Mutating a minibinder against a Burkholderia DUF7689 protein

The target is a DUF7689 domain-containing protein from Burkholderia.

Target sequence: MTFSDDEHRAVKGLFPSLADDTFKITSPRTHDYNCIAWAAGDQGNWWWPDGMNYWPDGLPLDDSIDNFVKAFEGLGYERCDSSGLEDGYEKVVIYAESSRTKHMARQLDDGCWTSKLGNLYDIRHGQPTDVDGQHYGKSQVFLRRPKANGA

Starting binder: QTPAELFKEFAKKNEDIEKVADFLIDLLLSGHVSSDSEEKEEIFKAFKEFIKDLSPEEQDKVFLALEVSP

Modelled complex:
């Protein structure tokens, strides 16, 4: 799919740190899933701890960073110290402001990252900080898990 | 202070309409508001008042900011 210069410009207006050499829109607009679901590999649901969307059983209904860490620990993730590509691992990152979670992104096999932009597109971006800022706060908690065999 | 009253106060104090849009999302995604349909209705009413005086271009910026919410 090709996307217009106007669409790319609009996204760069929202996230001014997106770099031209790595930023790419990679899906049509869709309401089928949000950034949290996308980071978890789910393209069929919205995930949010609000009592109305999907959230893992037994976890609290709040937007604290620890709650999101625990949700992803349930998927086999553990905290790690960096955004760097590590052989045999895959990573996600939690964005927050004032200890409230605002976004999540998922690492791609080449070390770039992908984010679902709410009701808009999936995008590719070079590093987690490319979508830091007013809307999503700061990328600050990294988690990793072993890749599945054959993946 | 109700969440709708907090929104009105924040919107009056802040000239940055994208920050106002982000604050709206923060209120709506809080656990105690997300499950209360009457409180949501009051927040949306306050949001409509905020929107009505914005130019079409300003409204587009606000709605685009809302689209990227988690």
């Amino acid at each position: 799919m090709t996307f217009s210069d106007d669409e790319h410009r609009a996204v760069k207006g929202l996230f001014p740190s997106l770099a031209d050499d790595t930023f790419k829109i990679t899906s049509p607009r869709t309401h089928d899933y949000n950034c949290i679901a996308w980071a978890a590999g789910d393209q069929g649901n919205w995930w949010w701890p609000d009592g109305m969307n999907y959230w893992p059983d037994g976890l609290p209904l709040d937007d604290s960073i620890d709650n999101f860490v625990k949700a992803f620990e349930g998927l086999g993730y553990e905290r790690c110290d960096s955004s760097g590509l590590e052989d045999g691992y895959e990573k996600v990152v939690i964005y927050a402001e004032s200890s409230r979670t605002k976004h999540m992104a998922r690492q791609l096999d080449d070390g770039c990252w992908t984010s679902k932009l709410g009701n808009l597109y999936d995008i590719r971006h070079g590093q987690p900080t490319d979508v830091d800022g007013q809307h999503y706060g700061k990328s600050q908690v990294f988690l990793r898990r072993p890749k599945a065999n054959g993946a | 202070q109700t969440p709708a009253e907090l929104f009105k106060e924040f919107a009056k104090k802040n000239e940055d309409i994208e920050k106002v849009a982000d604050f709206l999302i923060d209120l709506l995604l809080s656990g105690h508001v997300s499950s209360d349909s009457e409180e949501k209705e009051e927040i949306f009413k306050a949001f409509k008042e905020f929107i009505k005086d914005l130019s079409p271009e300003e409204q587009d910026k606000v709605f685009l900011a809302l689209e990227v919410s988690p």

All structures and changes in binding here are predicted rather than measured.

Variant 1. Computationally, the binder carrying L29N binds comparably to the starting design. Position 29, on the binder's second helix, rests against target W48 as either leucine or asparagine, although binder V68 loses touch with target L117. This contact apparently tolerates a small polar amide. The starting sequence remains the working design.

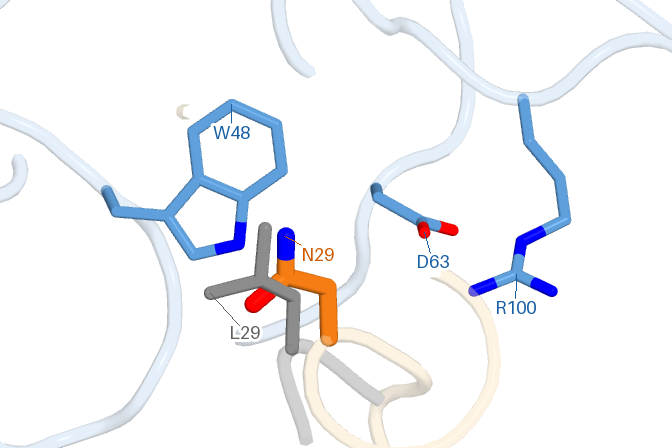
L29N beside target W48, D63 and R100, with the old side chain in gray, the new one in orange and target residues in blue. Here and below, any dashes link polar atoms that lie close in one sampled model; only those that persist from model to model count as bonds in the text.

Variant 2. Following E18N+K19N, the binder is predicted to bind far more weakly. In the working design, these second-helix residues lie against target H135 and Q134, respectively. The variant has no reliable docked structure. Shortening both side chains and removing their charges may weaken this patch or the helix itself, but the two effects cannot be separated.

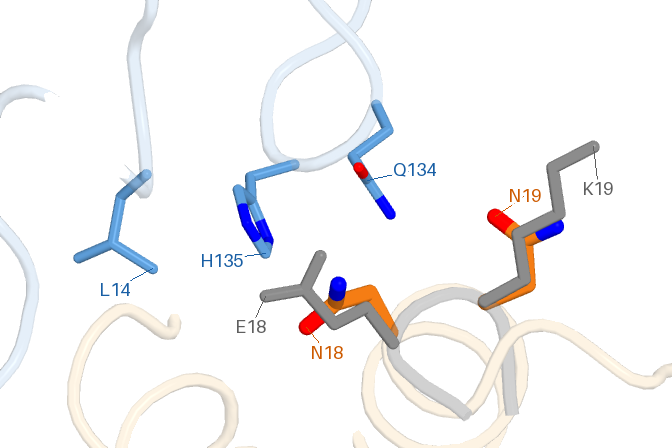
E18N+K19N with target L14, Q134 and H135.

Variant 3. Carrying A65H, the binder is expected to bind far worse than the working design. A65, on the fifth helix, only grazes target L14 and H135, and the histidine version cannot be placed with confidence. A plausible reading is that there is room for a methyl group here, but not an imidazole ring.

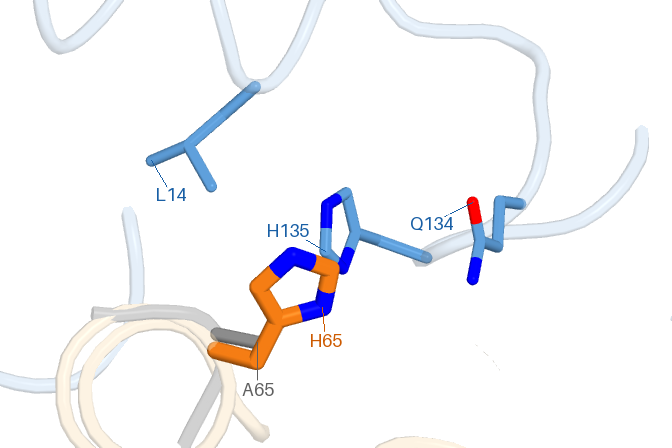
A65H with target L14, Q134 and H135.

Variant 4. With D22E+K40V, the model says the binder will bind far worse. Binder D22, on the second helix, hydrogen-bonds to target H135 and sits against it, while K40, on the fourth, just brushes target M52. No dependable complex emerges. Glutamate keeps the charge but reaches farther, which could spoil the hydrogen bond, though K40V may also contribute.

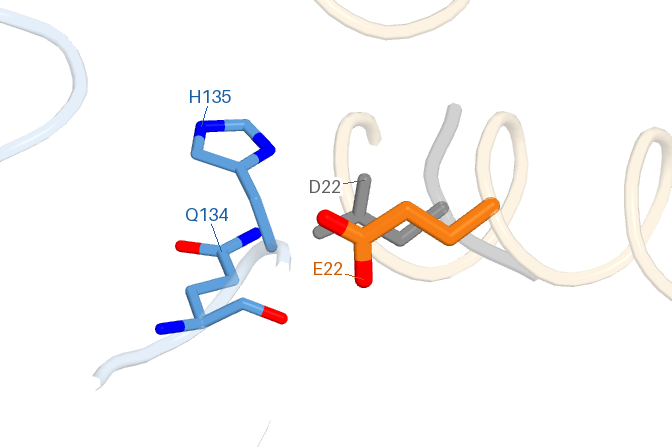
D22E with target Q134 and H135.

Variant 5. On this prediction, D16Q makes binding far weaker. D16 sits in a binder loop with no lasting target contact, yet the variant's binding mode is uncertain. The contacts do not explain this. Aspartate often caps the start of a helix, so an effect on the binder's own fold is possible.

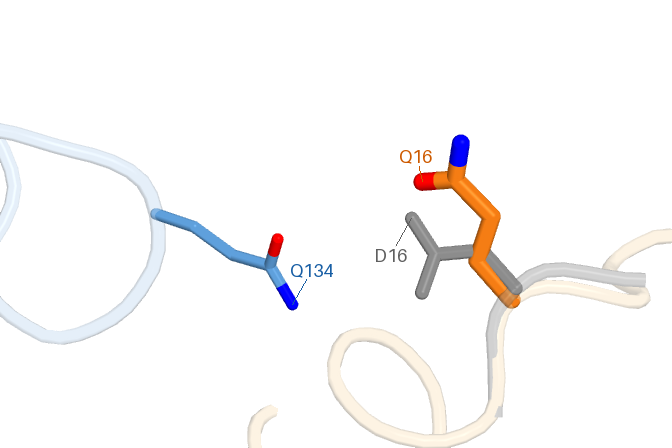
D16Q with target Q134.

Variant 6. In the calculation, E67L+S69A compares unfavorably with the working design. On the binder's fifth helix, L67 keeps glutamate's backbone hydrogen bond with target N119 and its contact with L120, and also leans on N119. Loop position 69 skims target W46 and G118 either way, and binder S34 gains packing on target D50. Nothing obvious is lost, although removing an acid near target R29 could be a cost.

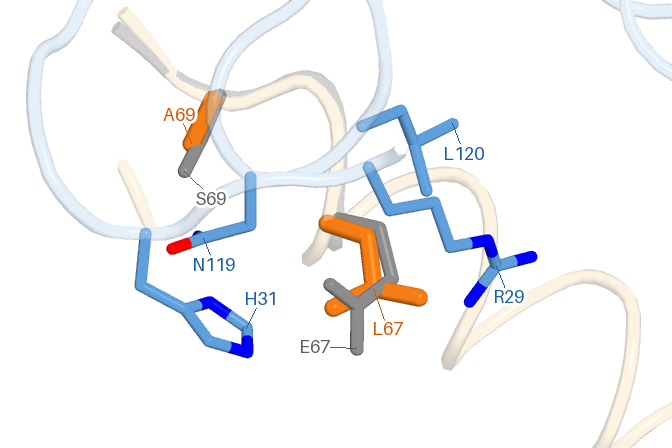
E67L+S69A with target R29, H31, N119 and L120.

Variant 7. After E18D+K40R, predicted binding is weaker. Binder D18 still touches target H135, as E18 does, while R40 gives up lysine's faint contact with target M52. Both mutations preserve charge, so side-chain length or shape may matter, but these small contact changes do not identify a cause.

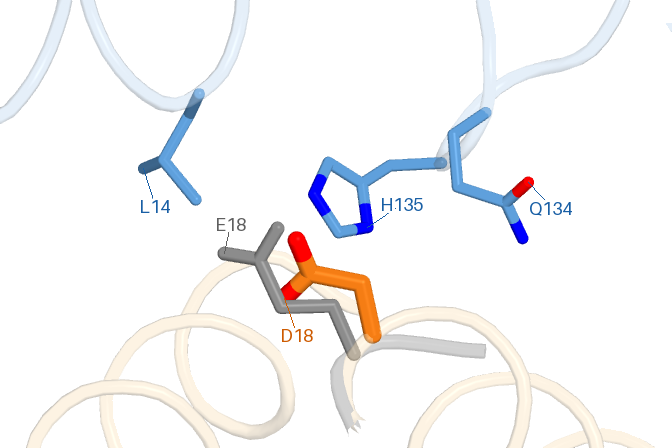
E18D with target L14, Q134 and H135.

Variant 8. With D16E+S34Y, the binder is modelled to bind worse than the working design. Binder position 16 stays clear of the target. On the third helix, S34 hydrogen-bonds to the backbone of target D50, whereas Y34 lies against D50 and M52 without that bond. Trading a short hydroxyl for a bulky ring may be unfavorable, but D16Q has already shown that position 16 is sensitive too.

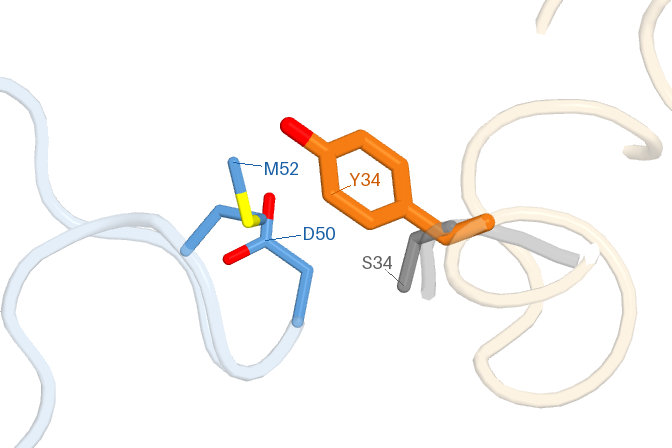
S34Y with target D50 and M52.

Variant 9. If V68A+S69A is made, the binder is expected to bind better. At position 68, on the fifth helix, alanine loses valine's packing against target L117, L120 and H135 but keeps the backbone hydrogen bond to Y136. A69 still only skims target W46 and G118. Elsewhere, binder L64 gains contact with target A10 and L120, and binder E18 gains a hydrogen bond to H135, while binder P70 leaves target K102. Less bulk may let the helix settle more snugly, though neither mutation is tested alone. This becomes the working design.

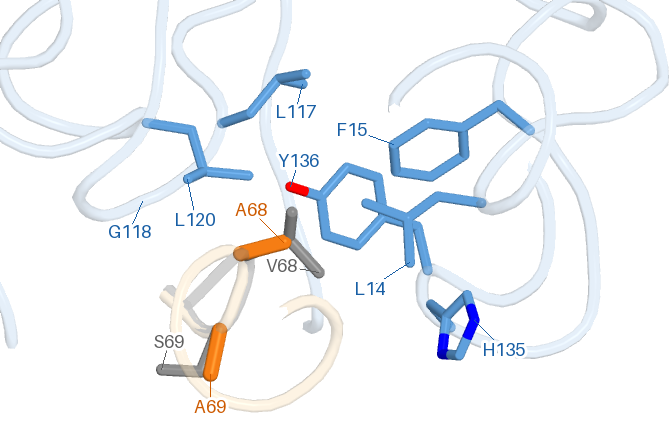
V68A+S69A with target L14, F15, L117, G118, L120, H135 and Y136.

Variant 10. On this prediction, D22R+L29I weakens binding. Binder D22 now hydrogen-bonds to both target Q134 and H135. Arginine touches both but bonds only to the Q134 backbone, and binder E18 also loses its bond to H135. I29 stays on target W48, and binder P70 regains contact with target K102. The lost histidine bonds are a likely cost, although L29I is not cleared.

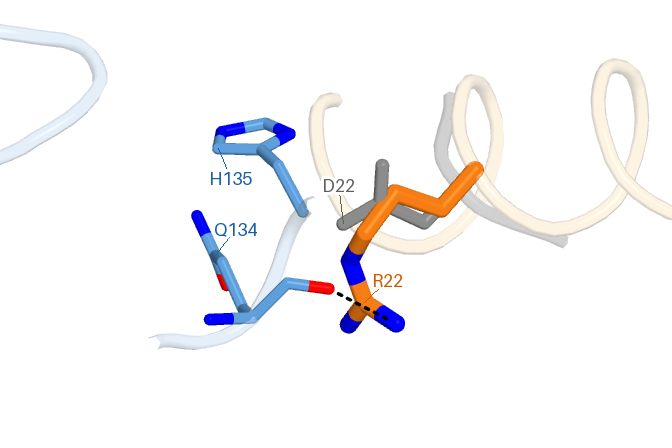
D22R with target Q134 and H135.

Variant 11. Computationally, L29Y+P70A compares favorably with the working design. Binder Y29 keeps the packing on target W48 and adds a hydrogen bond to it through its own backbone. A70, the binder's last residue, also stays on W48, and its backbone now bonds to target N34 and the backbone of C35. Binder A68 gains a backbone bond with target G118, and binder D26 packs against target R100. Removing proline frees an amide NH and relaxes the backbone, which may help the tail fit, though tyrosine could share the credit. Both mutations are carried forward.

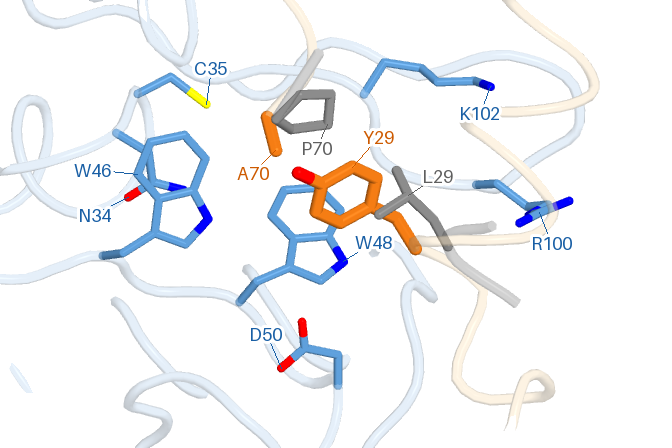
L29Y+P70A with target N34, C35, W46, W48, D50, R100 and K102.

Variant 12. Following D22K+K40S, the binder is computed to bind far more weakly, with no trustworthy placement on the target. Lysine replaces the binder aspartate that bonds to target Q134 and H135, and serine replaces the lysine that grazes target M52. Reversing the charge at 22 is a reasonable suspect, but position 40 changes too.

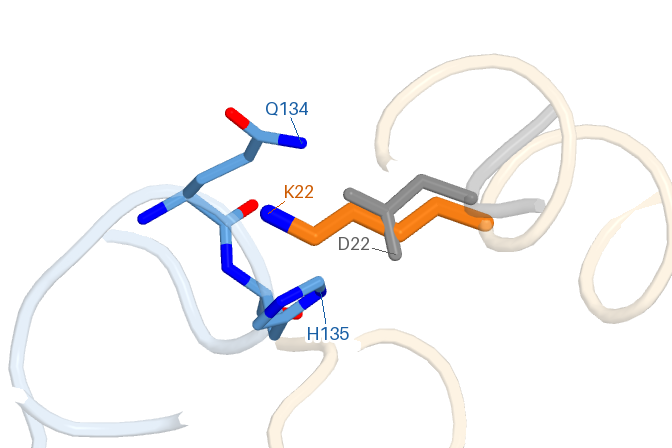
D22K laid onto the earlier design's pose, with target Q134 and H135.

Variant 13. Carrying D22E+L64E, the binder is predicted to bind far worse than the working design, and its docking is unresolved. Besides lengthening the acid that bonds to target Q134 and H135, this puts a charge where binder L64, on the fifth helix, nestles against target A10, L14 and L120. Burying a carboxylate among nonpolar groups is usually costly, but D22E also appears in variant 4, so either mutation could be responsible.

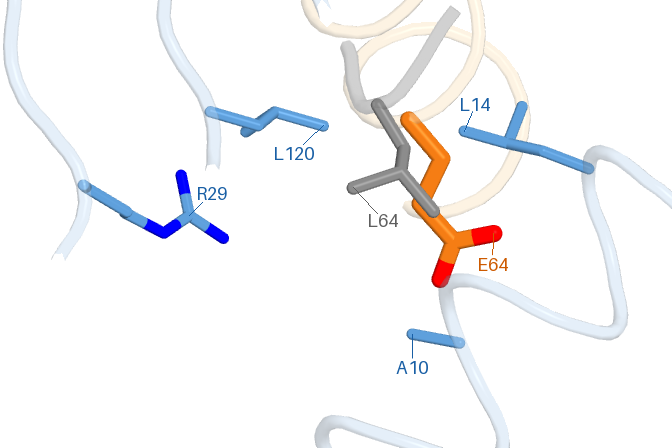
L64E laid onto the earlier design's pose, with target A10, L14, R29 and L120.

Variant 14. With A70R, the binder is expected to bind better. Arginine retains the backbone bonds to target N34 and C35 and packs against W46 as well as W48. Binder Y29 also reaches W46, and binder S34 hydrogen-bonds to target D50. In exchange, binder D22 loses its bond to target Q134, and binder D26 loses its contacts with target R100. Arginine's long chain and flat, charged tip suit tryptophan rings, which plausibly outweighs those losses and the like charge of nearby target K102. R70 joins the working design.

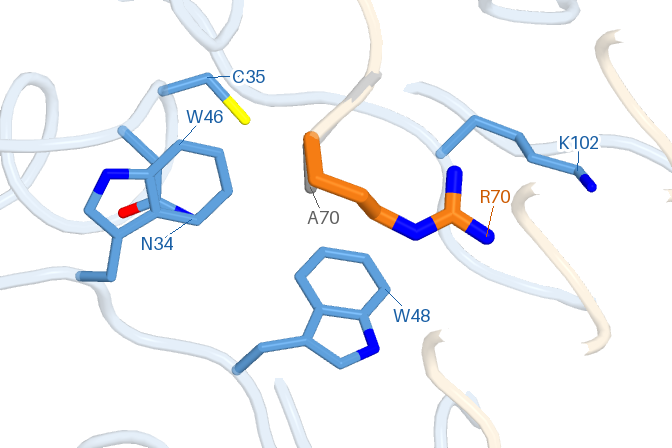
A70R with target N34, C35, W46, W48 and K102.

Variant 15. On this prediction, G31P+S35K strengthens binding. Both sites are on the binder's third helix. G31 hardly reaches target D50, whereas proline packs against D50 and L61. K35 keeps serine's contact with target M52 and extends to G51, and binder S34 shifts its hydrogen bond to the D50 backbone. Added surface and a stiffer backbone at 31 may both help, though the mutations are only seen together. Both are kept.

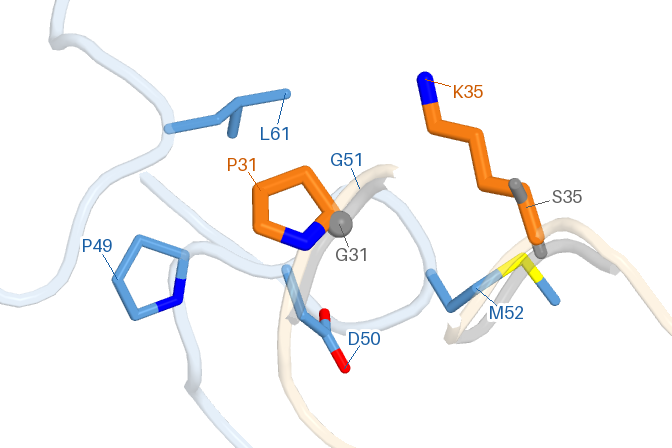
G31P+S35K with target P49, D50, G51, M52 and L61.

Variant 16. In the model, E18H+Y29F compares very unfavorably with the working design. Binder H18 touches target Q134 instead of bonding to H135, and binder D22 loses H135 as well. F29 keeps target W46 but loses W48, binder P31 leaves target L61, and binder A68 picks up target L117. Losing the hold on H135 probably matters, but the missing tyrosine hydroxyl cannot be ruled out.

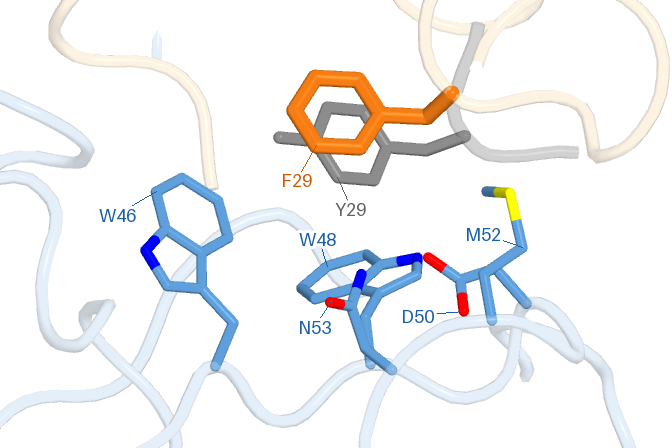
Y29F with target W46, W48, D50, M52 and N53.

Variant 17. Following K19Y+Y29D, the binder is predicted to bind more weakly. Binder Y19 makes fuller contact with target Q134 than lysine does, but D29 leaves both tryptophans and sits near the like charge of target D63. Binder P31 loses its packing and S34 its bond to target D50, although binder D26 regains a backbone bond to target R100. Repulsion and lost aromatic contact at 29 are the likelier explanation, with K19Y untested alone.

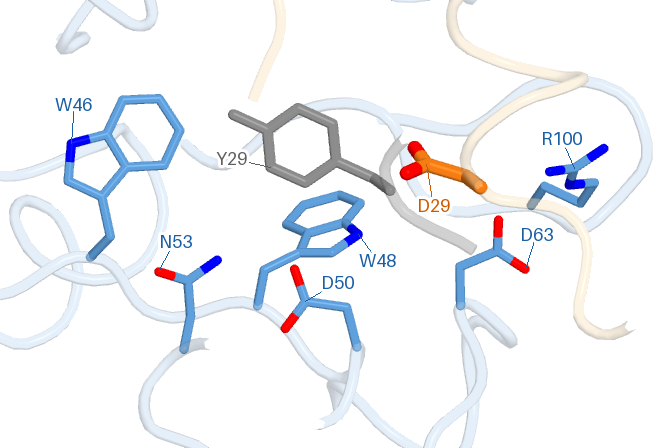
Y29D with target W46, W48, D50, N53, D63 and R100.

The best design overall is variant 15, which carries L29Y+G31P+S35K+V68A+S69A+P70R relative to the start. It is predicted to bind far better than the starting binder, and its modelled interface is confident.

Final binder: QTPAELFKEFAKKNEDIEKVADFLIDLLYSPHVSKDSEEKEEIFKAFKEFIKDLSPEEQDKVFLALEAAR

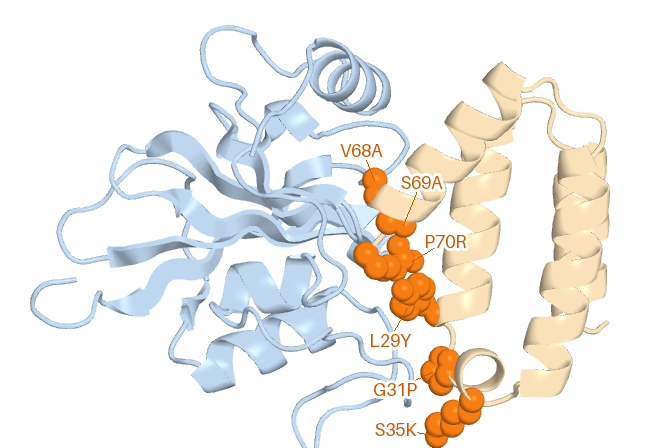
The final complex, with the target in pale blue, the binder in pale orange and side chains that differ from the start as orange spheres.

So what does this target want? On the binder's second helix, the predictions favor acids: E18 and D22 to hydrogen-bond with target H135, and D26 to form a salt bridge with target K102. Every variant changing 18 or 22 fares worse, even with the charge preserved, though each carries a second mutation.

Around target W46 and W48, they favor broad side chains, with binder Y29 and R70 each touching both rings. Arginine at 70 is the only improvement isolated by a single mutation. Along target D50 to M52, the favored arrangement is binder P31, which also reaches target L61, a small hydrogen-bonding S34 and a long K35.

Near the binder's C-terminus, the models favor a hydrophobic L64 against target A10, L14 and L120, small residues at 65, 68 and 69, and E67, which forms a salt bridge with target R29 in the final complex. Much of this stretch holds on through its backbone, with positions 67, 68 and 70 bonding to target N119, G118, Y136, N34 and C35.

The clearest predicted penalties are histidine at binder position 65 and glutamine at 16, despite the latter lying outside the interface. Paired mutations also suggest avoiding an acid at 29 or 64, a positive charge at 22 and a bulky ring at 34.